Side-chain replacements in a nanobody against an HTH IS408-type domain-containing protein

The target is the HTH IS408-type domain-containing protein from Candidatus Kentron sp. TUN.

Target sequence: MQKIYEILRLEHEAKLSHGNIAKALGVSKGAVTKYVGLAQDRRIGWPLPEGQDDETLARLLLPSRKPVVGKVEPDYFWIHTELKRKGVTIQLLWAEYTATHGAAAYQYSRFCELYRHWRQ

Starting nanobody, numbered sequentially along the chain: QVQLQESGGGLVQPGGSLRLSCAASGDLSNLFATGWYRQAPGHQRELVAVKVNGGGTAYTESVKGRFTISRDNARKMVYLQMNSLKPEDTAVYYCNALIRRRSGGRYGYYNYWGQGTQVTVSS

Predicted complex (target, then binder):
């Protein structure tokens, strides 16, 4: 839980140092400073609307994970299902994906990252 | 929903003490934070004290060491103990609850407010 909303609320509505905000919220001072700076850079105004959530704020503030043009997106459901079988590893599935898609296949590290993100 | 009702405001001399109470009712199972705000004439509303559920407390600099926020979960009460009061503490004080609730498939933050109670610190 990133607590981005509350970081911004305490920044705008209280005269608190970033260290004190971090202590109150149980997050790092670096995270507080990061999200405050990102909100300023993105010109996120205050107050935020009722119902604002941290997930939407994270998407507005953090770099998006975009598919690379010319790459085939992995079949995440297939990966997830196959990993339940004995002896099946994500490395094996990446090898199969690469064999199918060649130059259009993501590298192993990106393949794993995309599946981990989907699985969340 | 959440309903908040403050009490305990009034007129007090400099150096005096007051204890504000906030009775909460409704669904508090998703409470993220409770707090006290104040608004003096001609000023923006400011957060005075906050208690983060599962976290710590924080106070604005001008009240640190003089004010104490506390909560009684069994009685659904939030308190603000105000000691060593100064004329600059004169304001309407509001109880606040921040709820993190699922709505429309997302977990969003919702503020709830009391009606306010006047605190006046004057000779």
């Amino acid at each position: 839980m990133q607590k981005i909303y509350e970081i911004l609320r305490l920044e705008h509505e209280a005269k608190l140092s970033h260290g004190n905000i971090a202590k109150a919220l149980g997050v790092s001072k670096g995270a507080v400073t990061k999200y405050v700076g990102l909100a300023q850079d993105r010109r996120i105004g205050w107050p935020l609307p009722e119902g604002q959530d941290d997930e939407t704020l994270a998407r507005l503030l953090l770099p998006s994970r975009k598919p690379v043009v010319g790459k085939v997106e992995p079949d995440y459901f297939w990966i997830h299902t196959e990993l339940k079988r004995k002896g099946v590893t994500i490395q094996l599935l990446w090898a199969e994906y690469t064999a199918t898609h060649g130059a259009a296949a993501y590298q192993y590290s990106r393949f794993c990252e995309l599946y981990r993100h989907w699985r969340q | 929903q959440v309903q908040l009702q403050e009490s305990g405001g009034g007129l007090v001399q400099p150096g005096g003490s007051l204890r504000l109470s906030c009775a909460a009712s409704g669904d508090l199972s998703n409470l993220f934070a409770t707090g006290w705000y104040r608004q003096a004439p001609g000023h923006q509303r400011e957060l005075v004290a906050v208690k983060v559920n599962g976290g710590g407390t924080a106070y604005t600099e001008s009240v640190k060491g003089r004010f104490t926020i506390s909560r009684d979960n069994a009685r659904k009460m939030v308190y603000l103990q105000m000691n060593s009061l100064k004329p600059e503490d004169t304001a309407v004080y509001y109880c606040n609850a921040l709820i993190r609730r699922r709505s429309g498939g997302r977990y969003g933050y919702y503020n709830y407010w009391g009606q306010g109670t006047q605190v006046t610190v004057s000779s």

All structures and binding effects described here are computed predictions, not experimental measurements.

The Gly108Met mutant, altered in the binder's CDR3 loop, scores far below the starting design, which remains the template. Gly108 only grazes target Gly51, Gln52 and Asp53. With methionine there, the nanobody cannot be placed reliably on the target, so no new contacts are available to explain the drop.

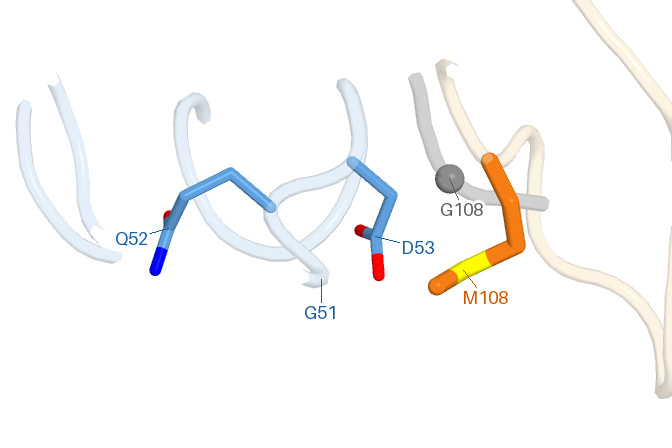
Gly108Met beside target Gly51, Gln52 and Asp53, with the old residue in gray, the new in orange and the target in blue. Here and below, any dashes link polar atoms that lie close in one sampled model; a bond that most other predictions lack is treated as absent in the text.

Tyr107Thr, also in CDR3, scores below the template. The tyrosine has little contact with target Asp53 and Asp54, whereas the threonine hydrogen-bonds to Glu55 and pairs backbones with Asp54. Binder Arg100 and Arg102 also gain salt bridges. However, binder Tyr110 and Asn111 lose contacts with target Glu50, which may outweigh these gains.

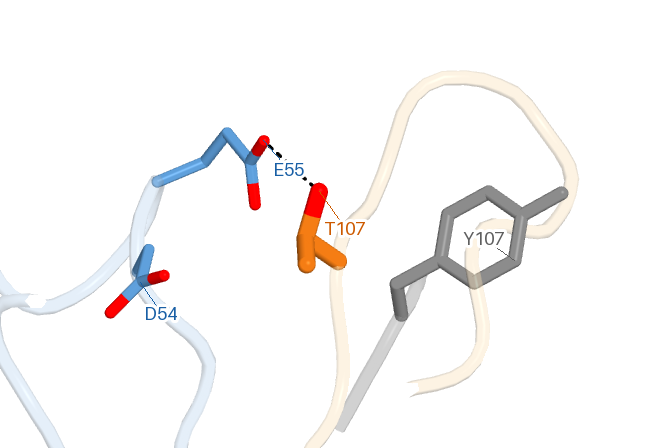
Tyr107Thr with target Asp54 and Glu55.

Combining Asn96Asp, Tyr107His, Tyr109Ile and Tyr110Trp in CDR3 gives a mutant that scores far below the template. No dependable complex is predicted. The original Asn96 hydrogen-bonds to target Arg9, while binder Tyr109 rests against target Tyr5 and Asp54, and binder Tyr110 against target Glu50 and Gly51. Disturbing any of these could be responsible.

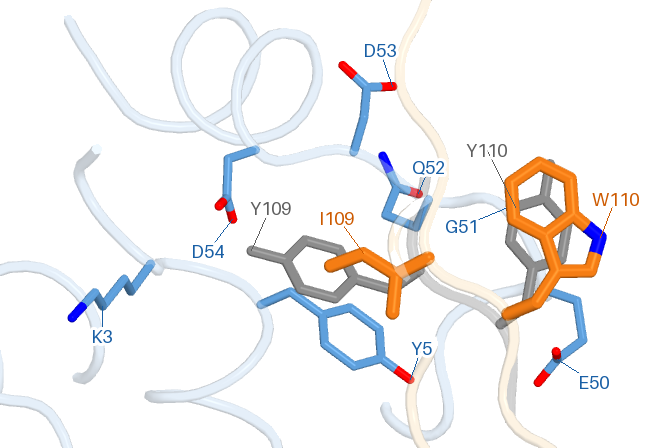
Tyr109Ile and Tyr110Trp laid onto the template's pose, with target Lys3, Tyr5 and Glu50 through Asp54.

With Ala33Met in CDR1, the nanobody scores below the template. The small alanine only brushes target Glu6 and Arg9. Methionine offers more reach, but the mutant's placement is uncertain and the cause of the decline is unresolved.

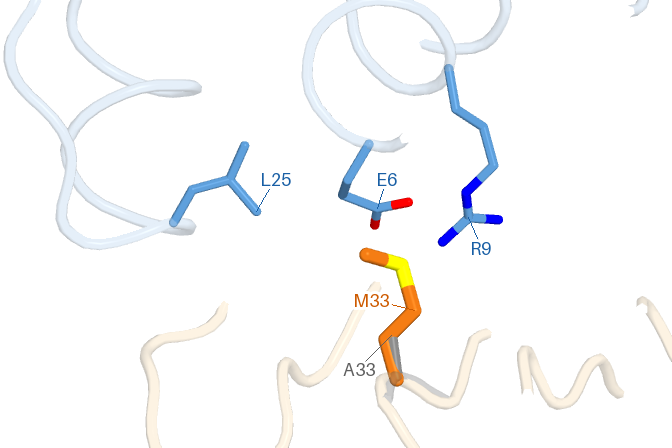
Ala33Met laid onto the template's pose, with target Glu6, Arg9 and Leu25.

The neighboring replacement Phe32Lys scores far above the template and is carried forward. Phenylalanine lies against target Lys3 and Glu6, and lysine keeps only the Glu6 contact. A flexible, positive side chain plausibly suits this acidic partner better than an aromatic ring, although no salt bridge is modelled. Elsewhere, binder Tyr109 gains a hydrogen bond to target Glu6, and binder Val52 and Leu98 settle against target Ala24 and Arg9, respectively.

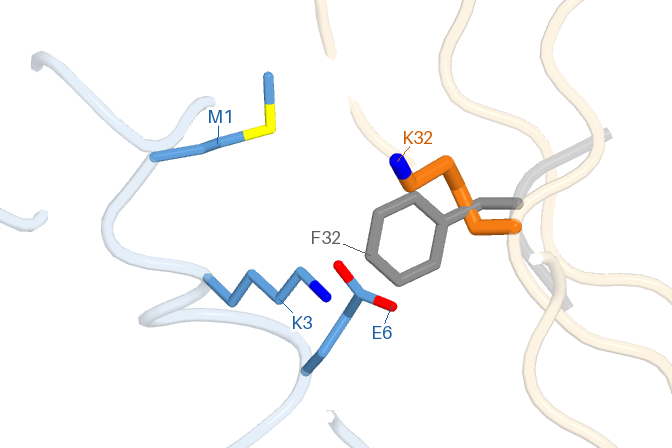
Phe32Lys with target Met1, Lys3 and Glu6.

Made on the Lys32 template, the mutant with Gly56Glu, Ala58Leu, Leu98Val and Tyr109Leu scores far below it. In CDR2, Gly56 pairs backbones with target Ala24 and Ala58 meets target Leu16, so larger residues may crowd these sites. In CDR3, Leu98 and Tyr109 both cover target Tyr5, and smaller residues may fall short. Without a reliable complex, these possibilities cannot be separated.

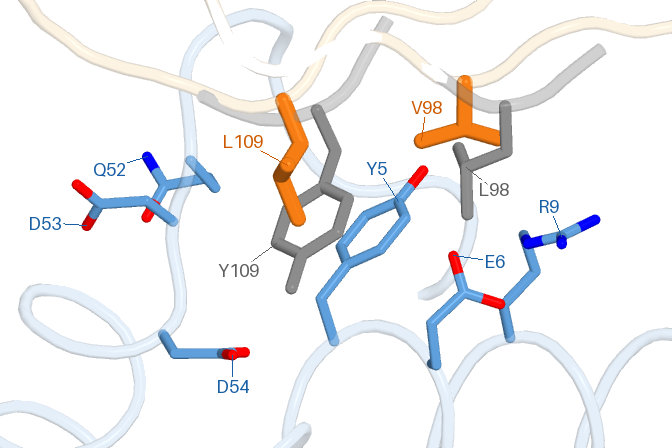
Tyr109Leu and Leu98Val with target Tyr5, Glu6, Arg9 and Gln52 through Asp54.

Tyr109Leu alone scores far below the template. Leucine preserves the contact with target Tyr5 and the backbone hydrogen bonds to Gly51 and Gln52, but gives up the tyrosine's packing and hydrogen bonds with Glu6 and Asp54. Binder Lys32 also parts from target Glu6, and binder Arg106 loses its salt bridge. Hydrophobic bulk appears insufficient here, since the ring and hydroxyl probably help link the target's two acidic patches.

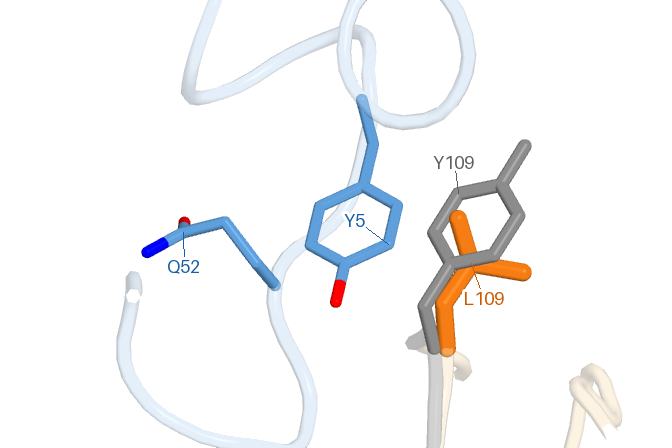
Tyr109Leu with target Tyr5 and Gln52, the template laid onto the mutant's pose.

Asn111Asp, late in CDR3, scores far below the template. Asparagine hydrogen-bonds to target Tyr5 and Glu50, while the mutant has no well-defined docking position. Aspartate is similar in size but negatively charged, so repulsion from target Glu50 is a likely cause.

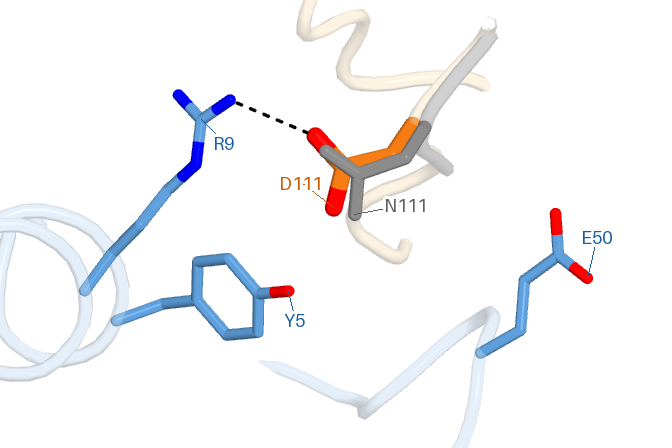
Asn111Asp with target Tyr5, Arg9 and Glu50.

A mutant carrying Gly55Val, Ala58Tyr and Tyr59Phe in CDR2 and Arg106Tyr in CDR3 scores far below the template. It yields no trustworthy complex. Binder Arg106 forms a salt bridge with target Asp53 and a hydrogen bond to Thr56, despite lying near the like charge of target Arg59. Removing its charge may be costly, as may adding bulk beside target Ala24 and Leu16.

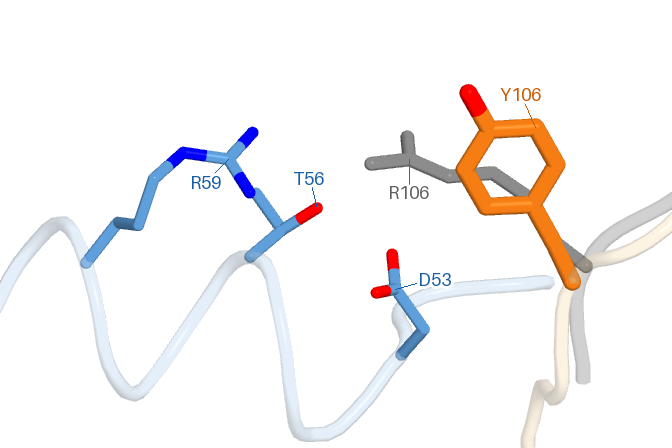
Arg106Tyr laid onto the template's pose, with target Asp53, Thr56 and Arg59.

Together, Val52Glu, Asn96Lys, Arg106Trp and Tyr109Trp score far below the template. The mutant's position is unresolved, but the old contacts suggest several liabilities. Binder Glu52 would bring a charge to nonpolar target Ala24 and Leu25, and binder Lys96 would face positive target Arg9. The tryptophans remove the charge that pairs with target Asp53 and the hydroxyl available to Glu6 and Asp54.

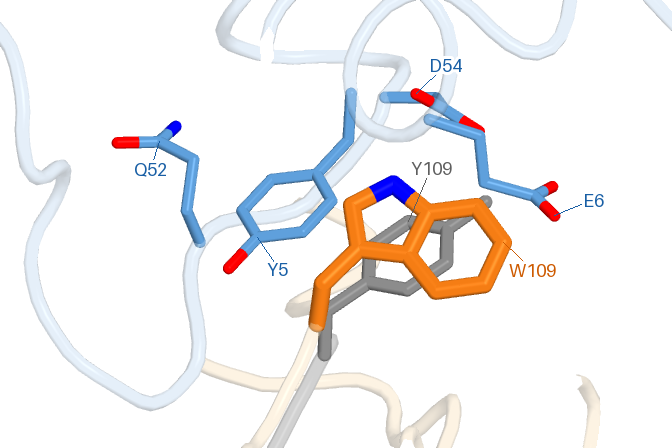
Tyr109Trp laid onto the template's pose, with target Tyr5, Glu6, Gln52 and Asp54.

Gly108Met, now in the presence of Lys32, scores far below the template. Where glycine makes only glancing contact, methionine lies against target Gly51 and Asp53, while binder Asn111 loses a hydrogen bond to target Glu50. These modest changes do not readily explain so large a drop.

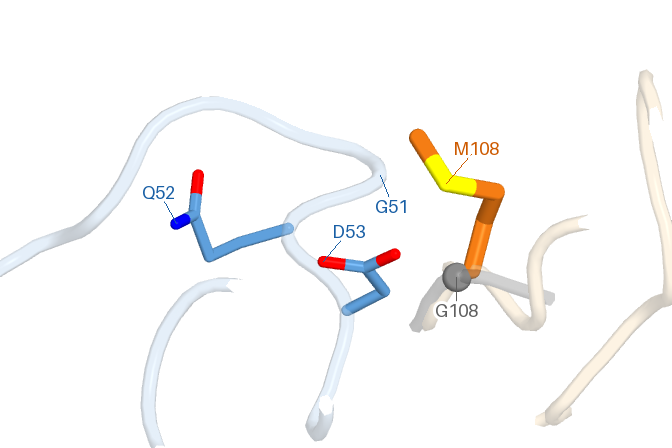
Gly108Met on the Lys32 template, with target Gly51, Gln52 and Asp53.

In CDR2, Val50Trp scores below the template. Valine scarcely reaches target Arg9 and Leu10, and tryptophan presses against both. However, binder Leu47 loses its backbone hydrogen bond to target Glu13, and binder Val52 and Leu98 lose their respective contacts with target Ala24 and Arg9. The large ring may gain its place by wedging neighboring surfaces apart.

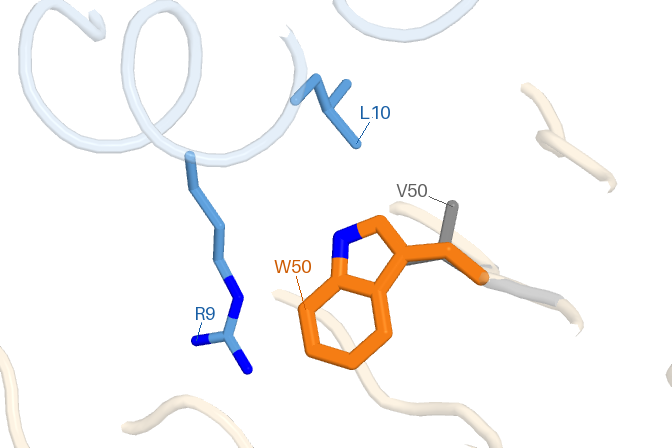
Val50Trp with target Arg9 and Leu10, the template laid onto the mutant's pose.

The combination of Gly56Arg, Leu98Phe, Tyr107Glu and Tyr110Phe scores far below the template. No convincing arrangement of the two proteins emerges. Binder Glu107 would add negative charge near target Asp53, and binder Phe98 may be too bulky for the site at target Tyr5 and Arg9. Replacing binder Gly56 could also disturb the backbone pairing with target Ala24.

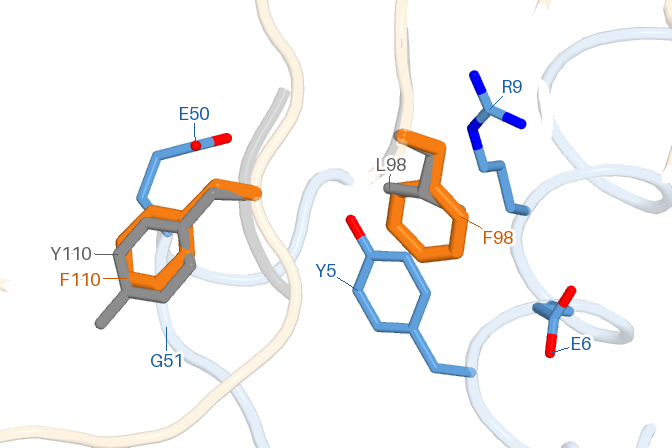
Leu98Phe and Tyr110Phe laid onto the template's pose, with target Tyr5, Glu6, Arg9, Glu50 and Gly51.

The mutant with Asn30Gly, Ala33Met, Gly108Met and Asn111Thr scores above the template and takes its place. Binder position 30 has no persistent target contact before or after. Met33 now rests on target Glu6 and Leu10, and binder Met108 on target Asp53. Binder Thr111 gives up the asparagine's hydrogen bonds and only skims target Arg9. Target Asp54 gains a salt bridge with binder Arg100 and a backbone hydrogen bond with binder Tyr107, although binder Arg106 loses its bond to target Thr56. Each methionine alone scores below an earlier template, so the effects appear to depend on context, and no single replacement can be credited.

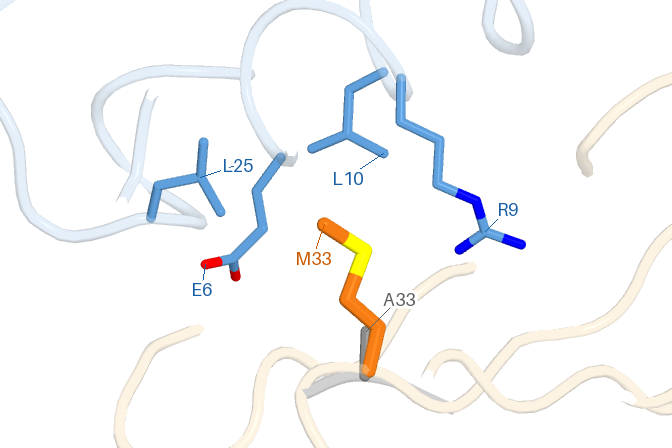
Ala33Met with target Glu6, Arg9, Leu10 and Leu25, the earlier binder laid onto the mutant's pose.

Against this new template, the mutant with Ala58Met, Asn96Gln, Leu98Ile and Tyr109Ser scores far below. It cannot be docked with confidence. Serine is probably too small to reproduce the tyrosine's coverage of target Tyr5 and Gln52 through Asp54. The replacements at binder positions 96 and 98 also reshape the surface facing target Arg9, so the cause may be shared.

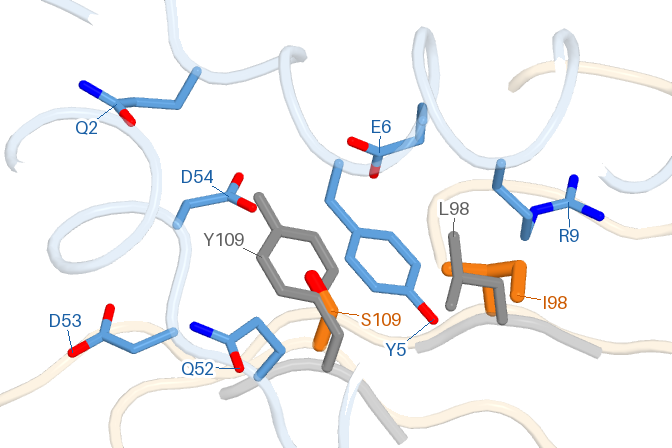
Tyr109Ser and Leu98Ile with target Gln2, Tyr5, Glu6, Arg9 and Gln52 through Asp54.

With Lys32His, Met33Gln, Leu98Gln and Arg106Gly, the nanobody scores far below the template, which is retained. The mutant's binding position is uncertain. It removes positive charges beside target Glu6 and Asp53 and puts polar amides where hydrophobic side chains meet target Leu10 and Tyr5. Either kind of change could contribute.

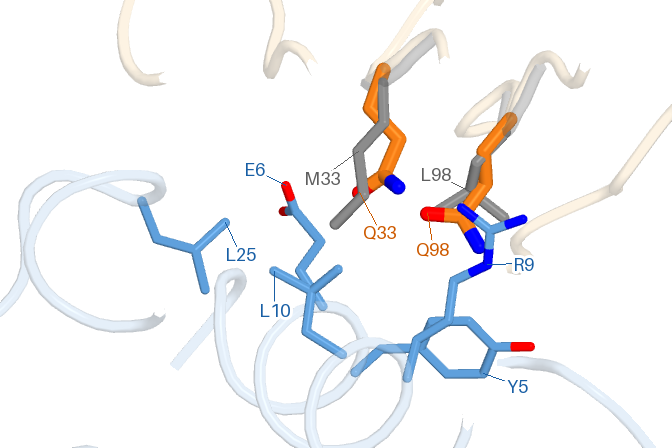
Met33Gln and Leu98Gln laid onto the template's pose, with target Tyr5, Glu6, Arg9, Leu10 and Leu25.

The best design overall carries Asn30Gly, Phe32Lys, Ala33Met, Gly108Met and Asn111Thr. It scores far above the starting nanobody, and its interface is predicted with confidence.

Final sequence: QVQLQESGGGLVQPGGSLRLSCAASGDLSGLKMTGWYRQAPGHQRELVAVKVNGGGTAYTESVKGRFTISRDNARKMVYLQMNSLKPEDTAVYYCNALIRRRSGGRYMYYTYWGQGTQVTVSS

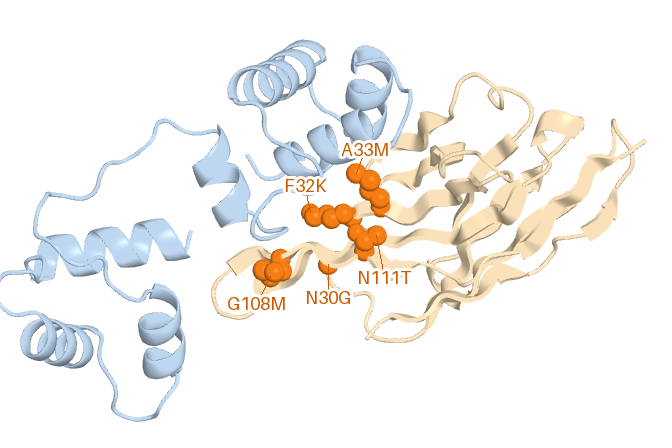
The final complex, with the target in pale blue, the binder in pale orange and side chains that differ from the start as orange spheres.

The predictions favor a binder that covers the target helix running from Tyr5 to Glu13 while reaching the acidic stretch at Asp53 and Asp54. Single replacements give the clearest support to lysine at binder position 32, beside target Glu6, and to tyrosine at 109, which combines ring packing with hydrogen bonding. The final contacts also suggest keeping binder Arg100 and Arg106 for salt bridges to the acidic stretch, and binder Asn96 and Tyr37 for hydrogen bonds to target Arg9 and Glu13. The binder's Met33, Leu47, Val50, Val52 and Leu98 supply moderately sized hydrophobic side chains, while its small Gly56 and Ala58 sit close to the target.

The predictions disfavor tryptophan at binder position 50, threonine at 107, leucine at 109 and aspartate at 111. Methionines at 33 and 108 are favored only as part of the combination with Gly30 and Thr111. Added local contact is not enough in these models, so each replacement is best judged by what the rest of the interface keeps or loses.